# Designing a binder for a histidine phosphatase family protein from Burkholderia

Target sequence: LRSLGGARASRVWSSPLARCADVARALAGGVRAPLEIDPRLREIDFGAWEMQSWDAIGRDALDRWSADLMHAREHGGESAAQFVARVRPAFATLAVAARTSWVLTHAGVIRALASHALDAPLDAMLARPIAMGGIVWLRCDEGGDSDCARGWRIAHWDE

Starting binder sequence: MPIEVYLFSVDDDERFKNEEFAYSPESYLKVIRRAAKAIFDEEEAEEVIEEFIDTNLSEETRSRFSEEYRREYLR

This is the structural model for those sequences.
């Protein structure tokens, strides 16, 4: 996918989880850009549902969770609203810190960022698969200091 | 002036993976290869991947992948 234009980042950001930070460190080294570890970029905390199968969680619990997707905490972890509340400020920070940023993170964070950037519902982003090592490229064609006057768009989405 | 944000996912699209856990060497290699090859030229990508392997994979793990690495991941 060298067709992405090979834009070299001037800043690299990462979730603090080792699997993200390890890769981010290698990429930042390769481009000789500073690396910022930001705890706000870690994956949504699914509490008791972590590493559980759908069958192990059970239909009733999943139904209650999906009936109130933004606020339900059936798993005991973060609601989607809590998650988005920490992820959105991180995006605002990185979007003004550099013209080109690379962000090493997780599928849930990418969906939350895309939802926010496009002003689209989070559940609309759930329909789009994200591959391991996949890239989602968000672009603002006419960015200001802290504003994207014409709005963000998805320039690329690896499925 | 355009602003660009490239978001890289290190996990597959399986849900409920918030905690720290050791990915297999194969999963790490898949991620670093895909990311490096997408954004660096061939020579730079090879250098970045080699440095990642040297830094982050144990010698035992590297021994297991020596033949597979040449066939699969560097070619």
């Amino acid at each position: 996918l060298r067709s992405l234009g090979g834009a070299r980042a001037s800043r690299v950001w990462s979730s603090p989880l080792a699997r993200c930070a390890d890769v981010a460190r290698a990429l930042a080294g390769g481009v000789r850009a500073p690396l910022e570890i930001d705890p706000r970029l870690r994956e949504i905390d699914f509490g008791a549902w972590e590493m559980q199968s759908w069958d192990a969680i059970g239909r009733d619990a999943l139904d209650r969770w999906s009936a109130d997707l933004m606020h339900a905490r059936e798993h005991g972890g973060e609601s989607a609203a809590q998650f988005v509340a920490r992820v959105r400020p991180a995006f605002a920070t990185l979007a003004v810190a550099a013209r080109t940023s690379w962000v090493l993170t997780h599928a849930g964070v990418i969906r939350a960022l895309a939802s926010h950037a496009l002003d689209a519902p989070l559940d609309a982003m759930l329909a789009r698969p994200i591959a391991m090592g996949g890239i989602v490229w968000l672009r603002c064609d006419e960015g200001g200091d802290s504003d994207c006057a014409r709005g963000w768009r998805i320039a690329h989405w690896d499925e | 002036m355009p602003i660009e944000v490239y978001l890289f996912s290190v996990d597959d699209d399986e849900r409920f993976k918030n905690e720290e856990f050791a990915y297999s060497p194969e999963s790490y290699l898949k991620v670093i290869r895909r990311a490096a090859k997408a954004i660096f030229d061939e020579e730079e990508a090879e250098e970045v991947i080699e440095e990642f392997i040297d830094t982050n994979l144990s010698e035992e793990t590297r021994s297991r992948f020596s033949e597979e690495y040449r066939r699969e991941y560097l070619r």

All structures here are computed, and every effect on binding comes from a structure prediction model, not from a laboratory test.

## Y23W + I32F + F40V

Q: The starting design is the first reference. In its loop before helix 1, binder Y23 packs against target R19 and M132. On helix 1, I32 only grazes target V23, A26 and L27. In the loop after that helix, F40 rests on target G30, V31 and W102. Suppose Y23W + I32F + F40V were present. Would this binder become a poorer binder of the target?

A: No, it is predicted to be about as good as before, and the reference stays. W23 keeps R19 but loses M132, F32 now presses firmly on V23, A26 and L27, and V40 keeps only V31. The larger ring at 32 may offset the smaller side chain at 40, though the three changes are not separated.

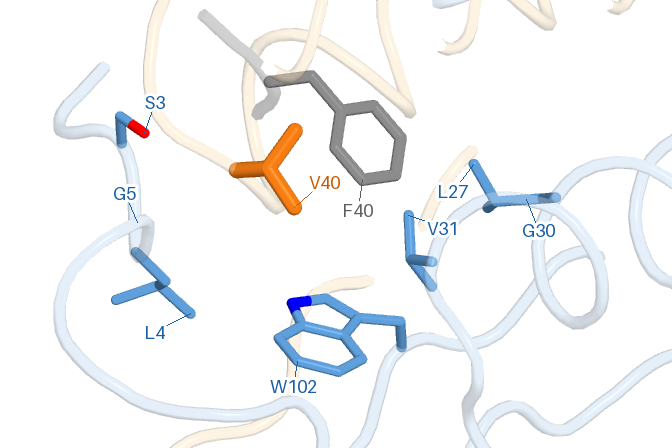
Close-up of F40V with target residues S3, L4, G5, L27, G30, V31 and W102; the old side chain is gray, the new one orange and the target blue. Throughout, dashed lines are the polar contacts of just the one model drawn; the description keeps to bonds found in a majority of the models.

## I3S + F40N

Q: Binder I3 lies on the edge strand that pairs with the target. Its side chain covers target R99, G143 and W152, while its backbone pairs with C140. F40 again touches target G30, V31 and W102. Where does the I3S + F40N candidate stand relative to the reference in terms of binding the target?

A: Behind the reference, by prediction, so the starting design remains in place. S3 keeps the backbone pairing with C140 but none of the side-chain packing, and N40 moves to target G5. Two nonpolar side chains give way to small or polar ones, which probably costs buried greasy contact. How much each change contributes is unknown.

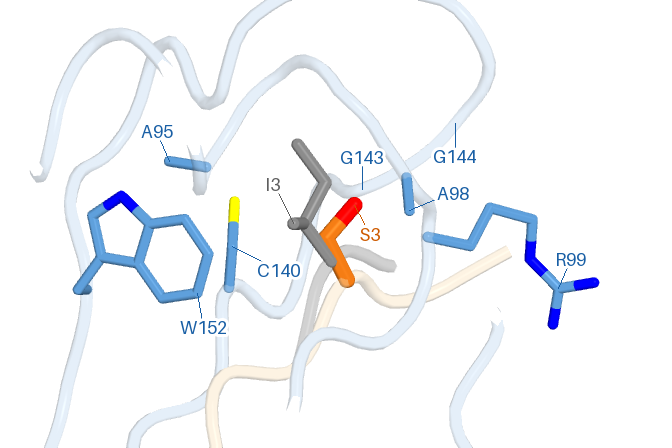
Close-up of I3S with target residues A95, A98, R99, C140, G143, G144 and W152.

## F16Y

Q: Binder F16 sits in the long loop between the strand and helix 1, where its ring packs on target F46 and W54. What does F16Y do to the predicted strength of the complex?

A: Nothing notable, according to the model, and the reference is unchanged. Y16 holds on to F46, gives up W54 and picks up target E43 and I44. Elsewhere, binder R34 loses a hydrogen bond to the backbone of M132. Tyrosine keeps the aromatic ring, which likely explains why so little is lost.

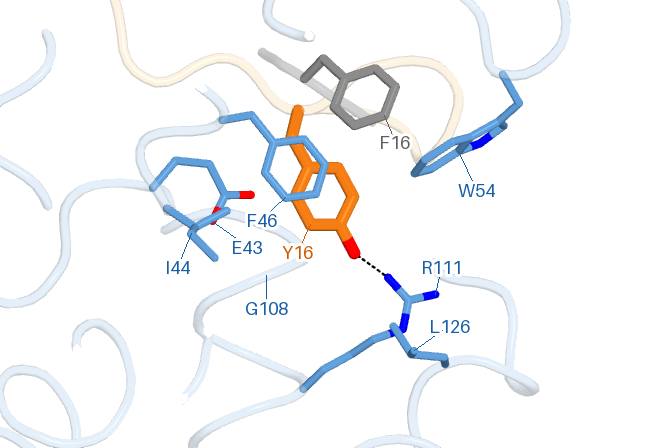
Close-up of F16Y with target residues E43, I44, F46, W54, G108, R111 and L126.

## I32R

Q: Binder I32, on helix 1, faces a nonpolar patch of the target made by V23, A26 and L27, though it makes only light contact there. Is predicted binding to the target enhanced by the I32R candidate?

A: No, it is strongly diminished in the prediction, and the reference stays. R32 does pack on V23, but binder N18, far off in the loop, loses its contacts with target E43 and E50. A likely reason is that a charged side chain is costly to place against a greasy patch.

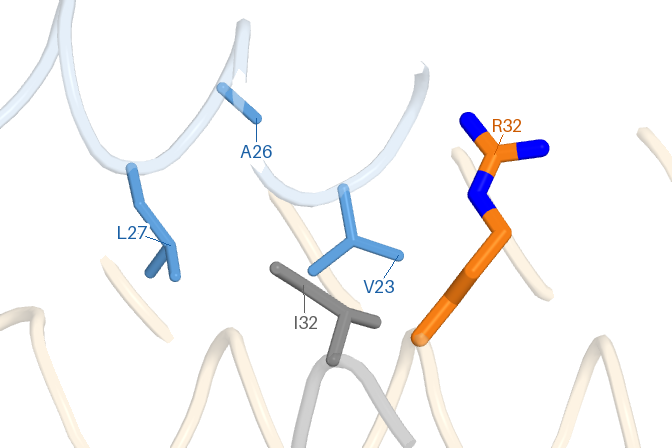
Close-up of I32R with target residues V23, A26 and L27.

## M1S + N18S + F21Y

Q: Binder M1, at the start of the chain, packs on target R99 and makes backbone hydrogen bonds to R99 and G143. In the loop, N18 packs on target E43, I44 and D45, with its backbone bonded to E50, and F21 packs on R19. Is M1S + N18S + F21Y likely to make the binder stickier toward the target?

A: Yes, likely stickier, in the model's view, and this candidate becomes the new reference. S1 keeps the pairing with G143 and hydrogen-bonds to R99 through its side chain. S18 drops its old contacts and merely approaches M51, while Y21 trades R19 for M132. More contacts disappear than appear, so they do not explain the gain, and no single change can be credited.

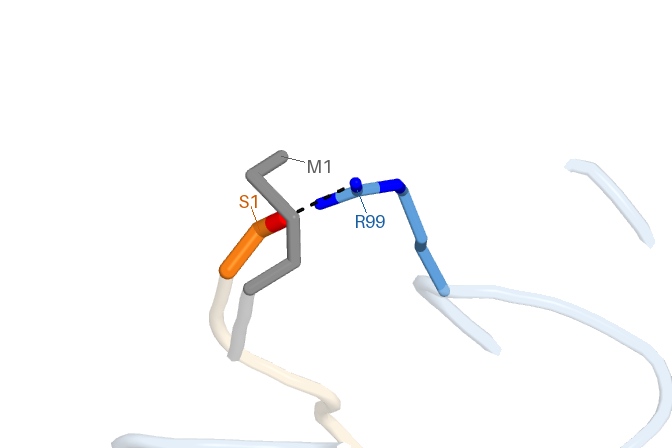
Close-up of M1S with target residue R99.

## F52L

Q: Binder F52, on helix 2, lays its ring over target D22, V23 and A26. Suppose F52L were present. Would this binder become a poorer binder of the target?

A: Yes, a much poorer one by prediction, so the reference holds. L52 touches only A26. Binder Y28 also loses its hydrogen bond to target D22, and N56 loses its packing on the same residue. Leucine is smaller and has no aromatic ring, so it probably covers this patch less well.

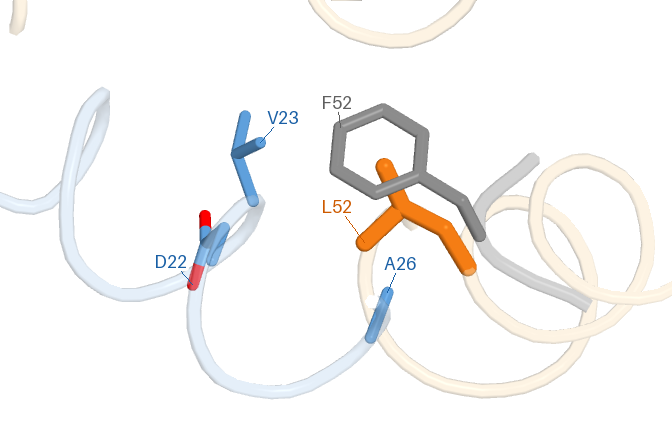
Close-up of F52L with target residues D22, V23 and A26.

## F16P + Y23S + F40L

Q: In the current reference, binder F16 packs on target F46, W49, W54 and I57. Y23 packs on R19, and F40 reaches R8, L27, G30, V31 and W102. Where does the F16P + Y23S + F40L candidate stand relative to the reference in predicted binding?

A: Level with the reference, which is kept. P16 touches target E43, I44 and F46, while S23 and L40 make only faint contact. Binder R15 gains a hydrogen bond to the backbone of target Q52 and packs on S53. Those gains may balance the losses, but the effects of the three changes cannot be told apart here.

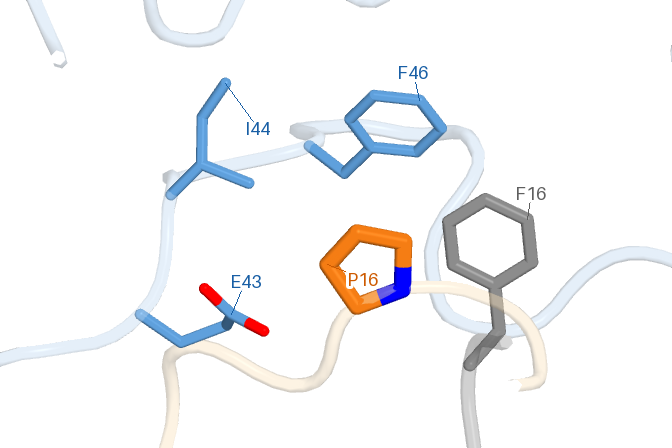
Close-up of F16P, the old binder laid onto the new pose, with target residues E43, I44 and F46.

## A22P

Q: Binder A22 is in the loop leading to helix 1 and comes only loosely near target R19. What does A22P do to the predicted strength of the complex?

A: It strengthens it, by the model's estimate, and A22P joins the reference. P22 itself has no steady contact with the target. The gains are at its neighbors: binder R15 packs on target M51, F16 pairs through its backbone with Q52, and S18 packs on E43. Proline stiffens a backbone, so it may help hold this loop in a suitable shape.

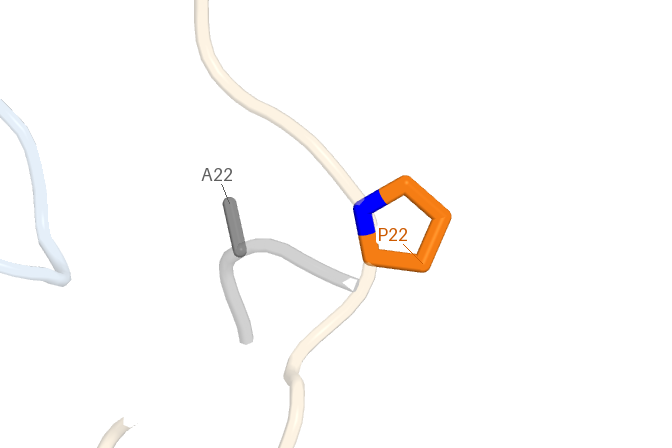
Close-up of A22P, the old binder laid onto the new pose, with no target residue close enough to be drawn.

## F16P

Q: Here the proline at 16 is tried without other changes. Binder F16 packs on target F46, W49, W54 and I57, and its backbone pairs with M51 and Q52. Is predicted binding to the target enhanced by the F16P candidate?

A: No, it is essentially unaltered in the prediction, and F16 stays in the reference. P16 keeps F46, W49 and W54 along with the pairing to M51, but loses I57 and the pairing to Q52. Proline is nonpolar too, which may be enough for this greasy pocket.

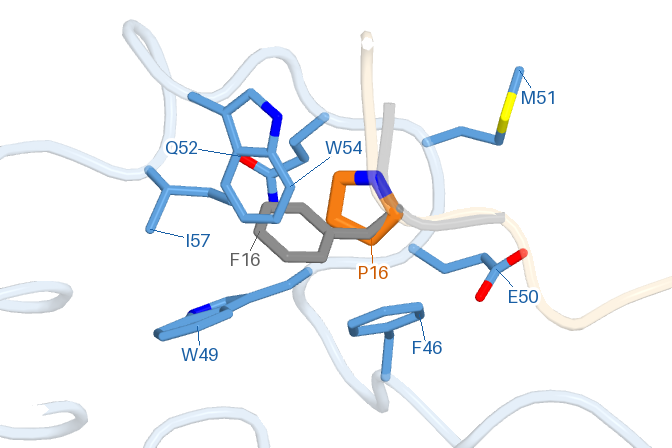
Close-up of F16P with target residues F46, W49, E50, M51, Q52, W54 and I57.

## Y6T + S9N

Q: Both residues are on the binder's edge strand. Y6 packs on target L4, A7, T100, W102, I135 and W137, and its backbone pairs with S101 and V103. S9 touches the target only through backbone pairing with G133 and G134. Is Y6T + S9N likely to make the binder stickier toward the target?

A: Yes, likely stickier, the model suggests, and both changes enter the reference. T6 keeps its backbone pairing but packs only on I135. N9 keeps its pairing as well, and its side chain adds hydrogen bonds to the backbone of target A107, I130 and A131. Those new polar contacts are a plausible source of the gain, though the two changes are never tested apart.

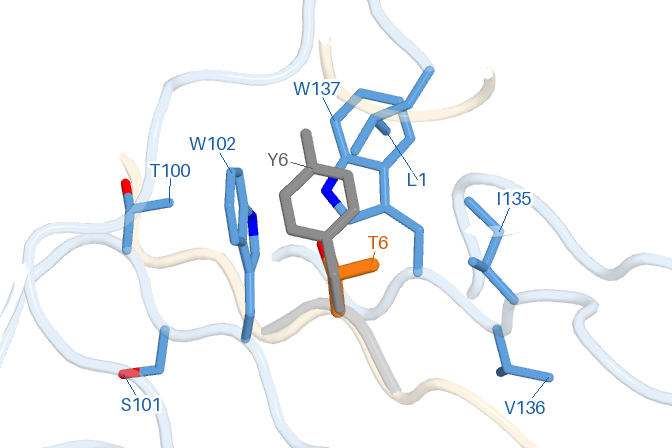
Close-up of Y6T with target residues L1, T100, S101, W102, I135, V136 and W137.

## E4Q

Q: Binder E4, also on the edge strand, forms a salt bridge with target R139, packs on W137 and hydrogen-bonds to the backbone of A7. Its own backbone pairs with R99 and S101. Suppose E4Q were present. Would this binder become a poorer binder of the target?

A: Yes, a poorer one in the prediction, so E4 stays. Q4 keeps the strand pairing, the W137 contact and a hydrogen bond to R139, but the salt bridge and the bond to A7 are gone. Losing the negative charge opposite a positive arginine is the likely cause.

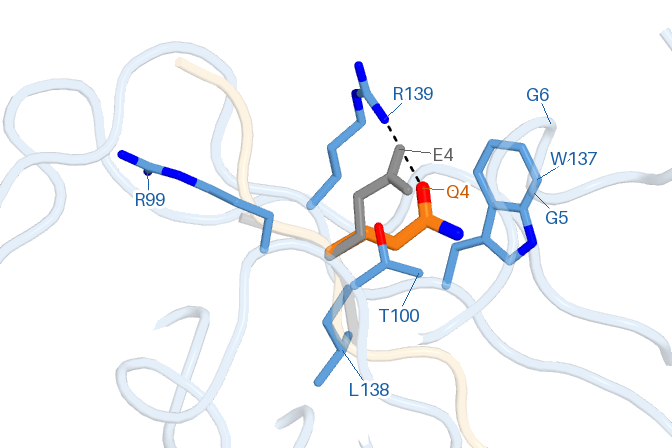
Close-up of E4Q with target residues G5, G6, R99, T100, W137, L138 and R139.

## E20D

Q: Binder E20, in the loop, packs on target L17 and A18 and hydrogen-bonds to the backbone of A18. Where does the E20D candidate stand relative to the reference in predicted binding?

A: Level with the reference, which does not change. D20 keeps L17 and the hydrogen bond but no longer packs on A18. Elsewhere, binder E44 gains a salt bridge with target R2. Aspartate is shorter but carries the same charge, which probably preserves the main polar contact.

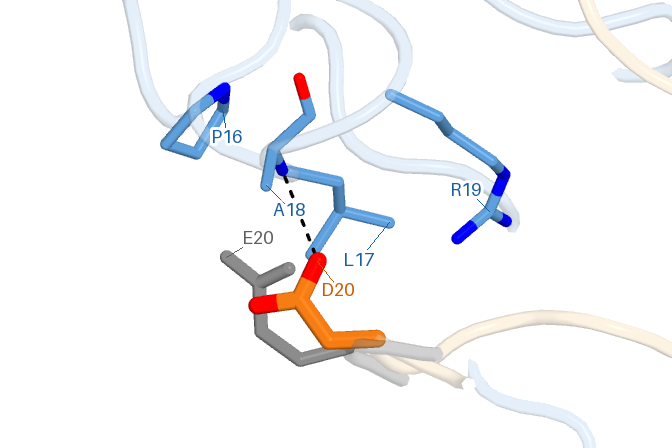
Close-up of E20D with target residues P16, L17, A18 and R19.

## V5I + K17Q

Q: Binder V5, on the edge strand, packs on target F91, L94 and W152 and pairs through its backbone with L138. K17, in the loop, packs on M51. What does V5I + K17Q do to the predicted strength of the complex?

A: It weakens it, by prediction, and the reference remains. I5 has exactly the contacts V5 had. Q17 loses M51 and only skims R19, E43 and F46, while nearby R15 loses its hydrogen bond to the backbone of M51. The visible losses are in the loop, which hints at K17Q, but the pair is not separated.

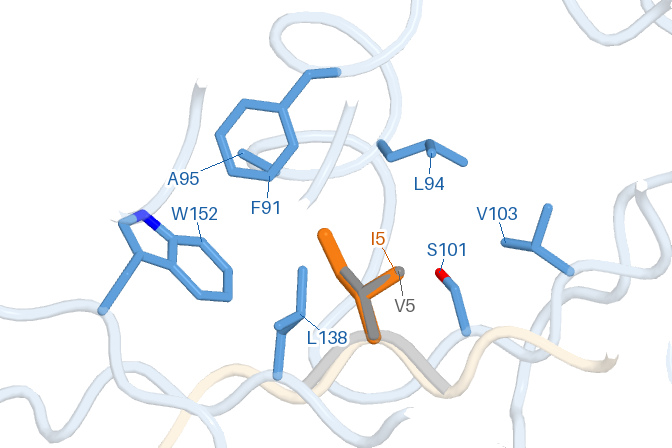
Close-up of V5I with target residues F91, L94, A95, S101, V103, L138 and W152.

## R15Y + E19S + Y28K

Q: In the loop, binder R15 packs on target M51 and Q52 and hydrogen-bonds to the backbone of M51. E19 bonds through its backbone to R19 and E50, yet its negative side chain lies close to E50, which is also negative. On helix 1, Y28 packs on R19 and D22 and hydrogen-bonds to D22. Is predicted binding to the target enhanced by the R15Y + E19S + Y28K candidate?

A: No, it is essentially unaltered in the model, and the reference is kept. Y15 packs on M51, Q52 and S53. S19 keeps the backbone bonds and adds one to E50, but K28 has no steady contact. Relief of the like charges at E50 may help to balance the loss at 28, though this is uncertain with three changes together.

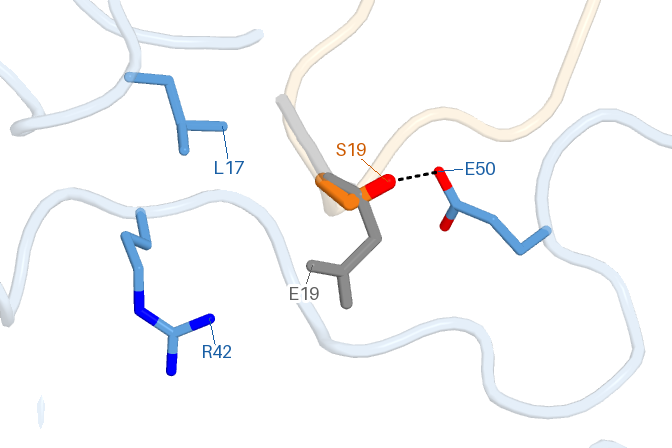
Close-up of E19S with target residues L17, R42 and E50.

## N9I + R15I + R34S

Q: Binder N9 hydrogen-bonds to the backbone of target A107, I130 and A131. R15 does the same with M51 and packs on M51 and Q52. On helix 1, R34 packs on G133 and G134 and forms a salt bridge with D158. Is N9I + R15I + R34S likely to make the binder stickier toward the target?

A: No, likely less sticky, by prediction, so the reference stands. I9 keeps its strand pairing and packs on I110, I130 and G134, but its side-chain hydrogen bonds are gone. I15 has no steady contact, and S34 swaps the salt bridge for a hydrogen bond to the backbone of G133. The shared loss of polar contacts is a reasonable explanation, with no way to rank the three.

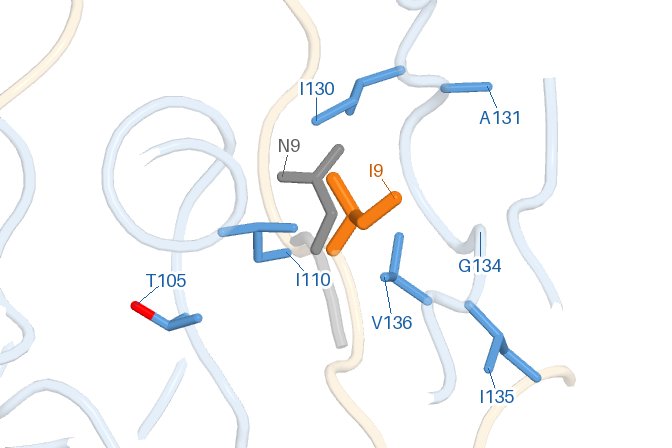
Close-up of N9I with target residues T105, I110, I130, A131, G134, I135 and V136.

## E19S

Q: Now the serine at 19 is tried alone. Binder E19 holds target R19 and E50 through its backbone, while its side chain packs on E50 despite the like charge. Suppose E19S were present. Would this binder become a poorer binder of the target?

A: No, it is predicted to be about as good as before, and E19 remains in the reference. S19 keeps both backbone bonds and adds a hydrogen bond to E50. Since the backbone does much of the work here, the side chain may matter little.

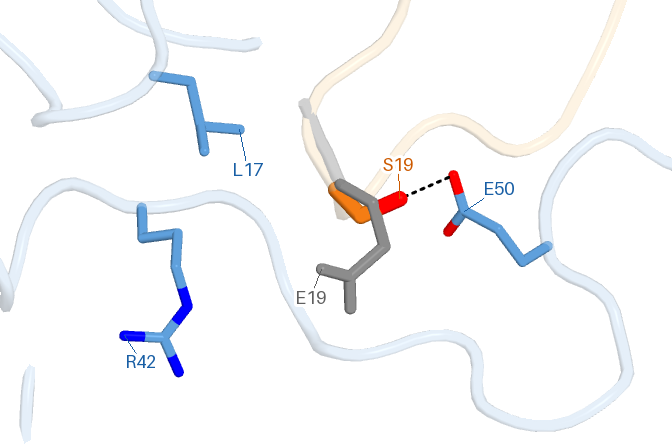
Close-up of E19S with target residues L17, R42 and E50.

## I39V

Q: Binder I39, near the end of helix 1, packs on target L1, L27 and W102. Where does the I39V candidate stand relative to the reference in predicted binding?

A: Level with the reference, which is unchanged. V39 keeps W102 but loses L1 and L27. Valine is slightly smaller yet still nonpolar, so holding W102 may be sufficient.

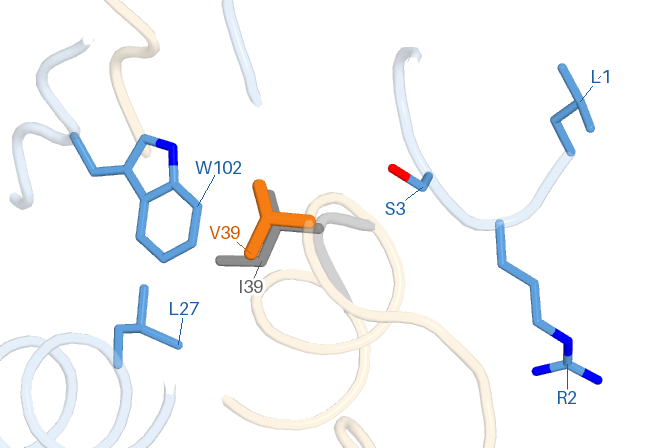
Close-up of I39V with target residues L1, R2, S3, L27 and W102.

## E14Y

Q: Binder E14, in the loop, comes no more than loosely near target Q52, S53 and W54. What does E14Y do to the predicted strength of the complex?

A: It weakens it, in the model's estimate, and E14 is retained. Y14 is just as loosely placed, near Q52 and S53. Binder R15 loses its packing on Q52, and I39 loses L1. These small shifts do not really explain the result.

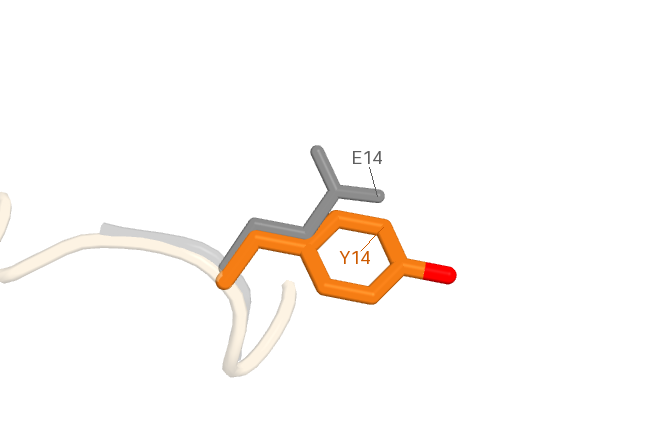
Close-up of E14Y, with no target residue close enough to be drawn.

## E4Q + R15Y + F16P

Q: Binder E4 brings its salt bridge with target R139, R15 its hydrogen bond to the backbone of M51, and F16 its packing on F46, W49, W54 and I57. Is predicted binding to the target enhanced by the E4Q + R15Y + F16P candidate?

A: No, it is diminished in the prediction, and the reference is kept. Q4 still hydrogen-bonds to R139, but without the salt bridge, and its backbone no longer pairs with R99. Y15 packs on M51 and Q52, and P16 keeps all four of F16's packing partners. The lost charge at 4 is the likeliest cause, since E4Q is also predicted to be poorer by itself and F16P is level by itself.

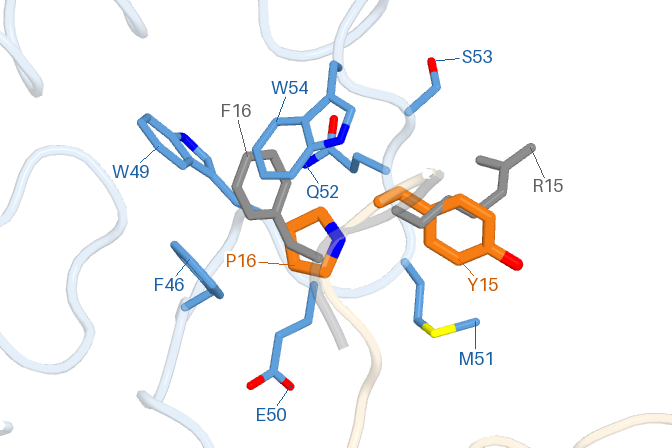
Close-up of F16P and R15Y with target residues F46, W49, E50, M51, Q52, S53 and W54.

## The best design

The overall best is the last reference: the starting design with M1S, Y6T, S9N, N18S, F21Y and A22P. It is predicted to bind far better than the start.

Final binder sequence: SPIEVTLFNVDDDERFKSEEYPYSPESYLKVIRRAAKAIFDEEEAEEVIEEFIDTNLSEETRSRFSEEYRREYLR

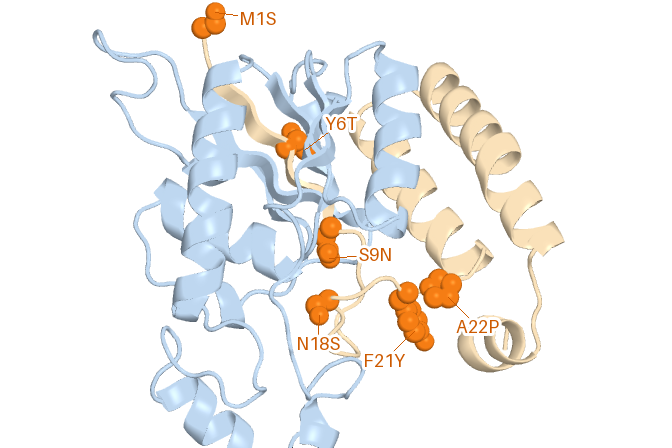
The whole final complex, with the target pale blue, the binder pale orange and the side chains that differ from the start shown as orange spheres.

## What this target wants from a binder

The predictions favor an edge strand, binder residues 3 to 9, that pairs with the target's own strands. Along it, position 4 wants a negative charge facing target R139; glutamine is poorer there. Position 5 sits in a greasy pocket of F91, L94 and W152, and position 3 seems to want a nonpolar side chain, though I3S is tested only alongside F40N. Position 9 appears to suit asparagine, which can reach the backbone of A107, I130 and A131. That lesson rests on combined changes.

On the helices, position 52 wants a large aromatic ring over D22, V23 and A26, and position 32 wants a nonpolar side chain near V23, A26 and L27. Arginine at 32 and leucine at 52 bring the largest predicted losses. Position 39 accepts valine as well as isoleucine.

In the loop, proline at 22 is favored although it does not touch the target. Position 16 accepts phenylalanine, tyrosine or proline against F46 and its neighbors, position 20 accepts either acid, and position 19 accepts serine or glutamate. Tyrosine at 14 is disfavored for reasons the contacts leave unclear.

What to avoid, then, is a charge against the greasy patch, a trimmed ring at 52 and a neutral side chain opposite R139. Stripping several polar contacts at once, as at 9, 15 and 34, also looks unwise, though which of them matters most remains open.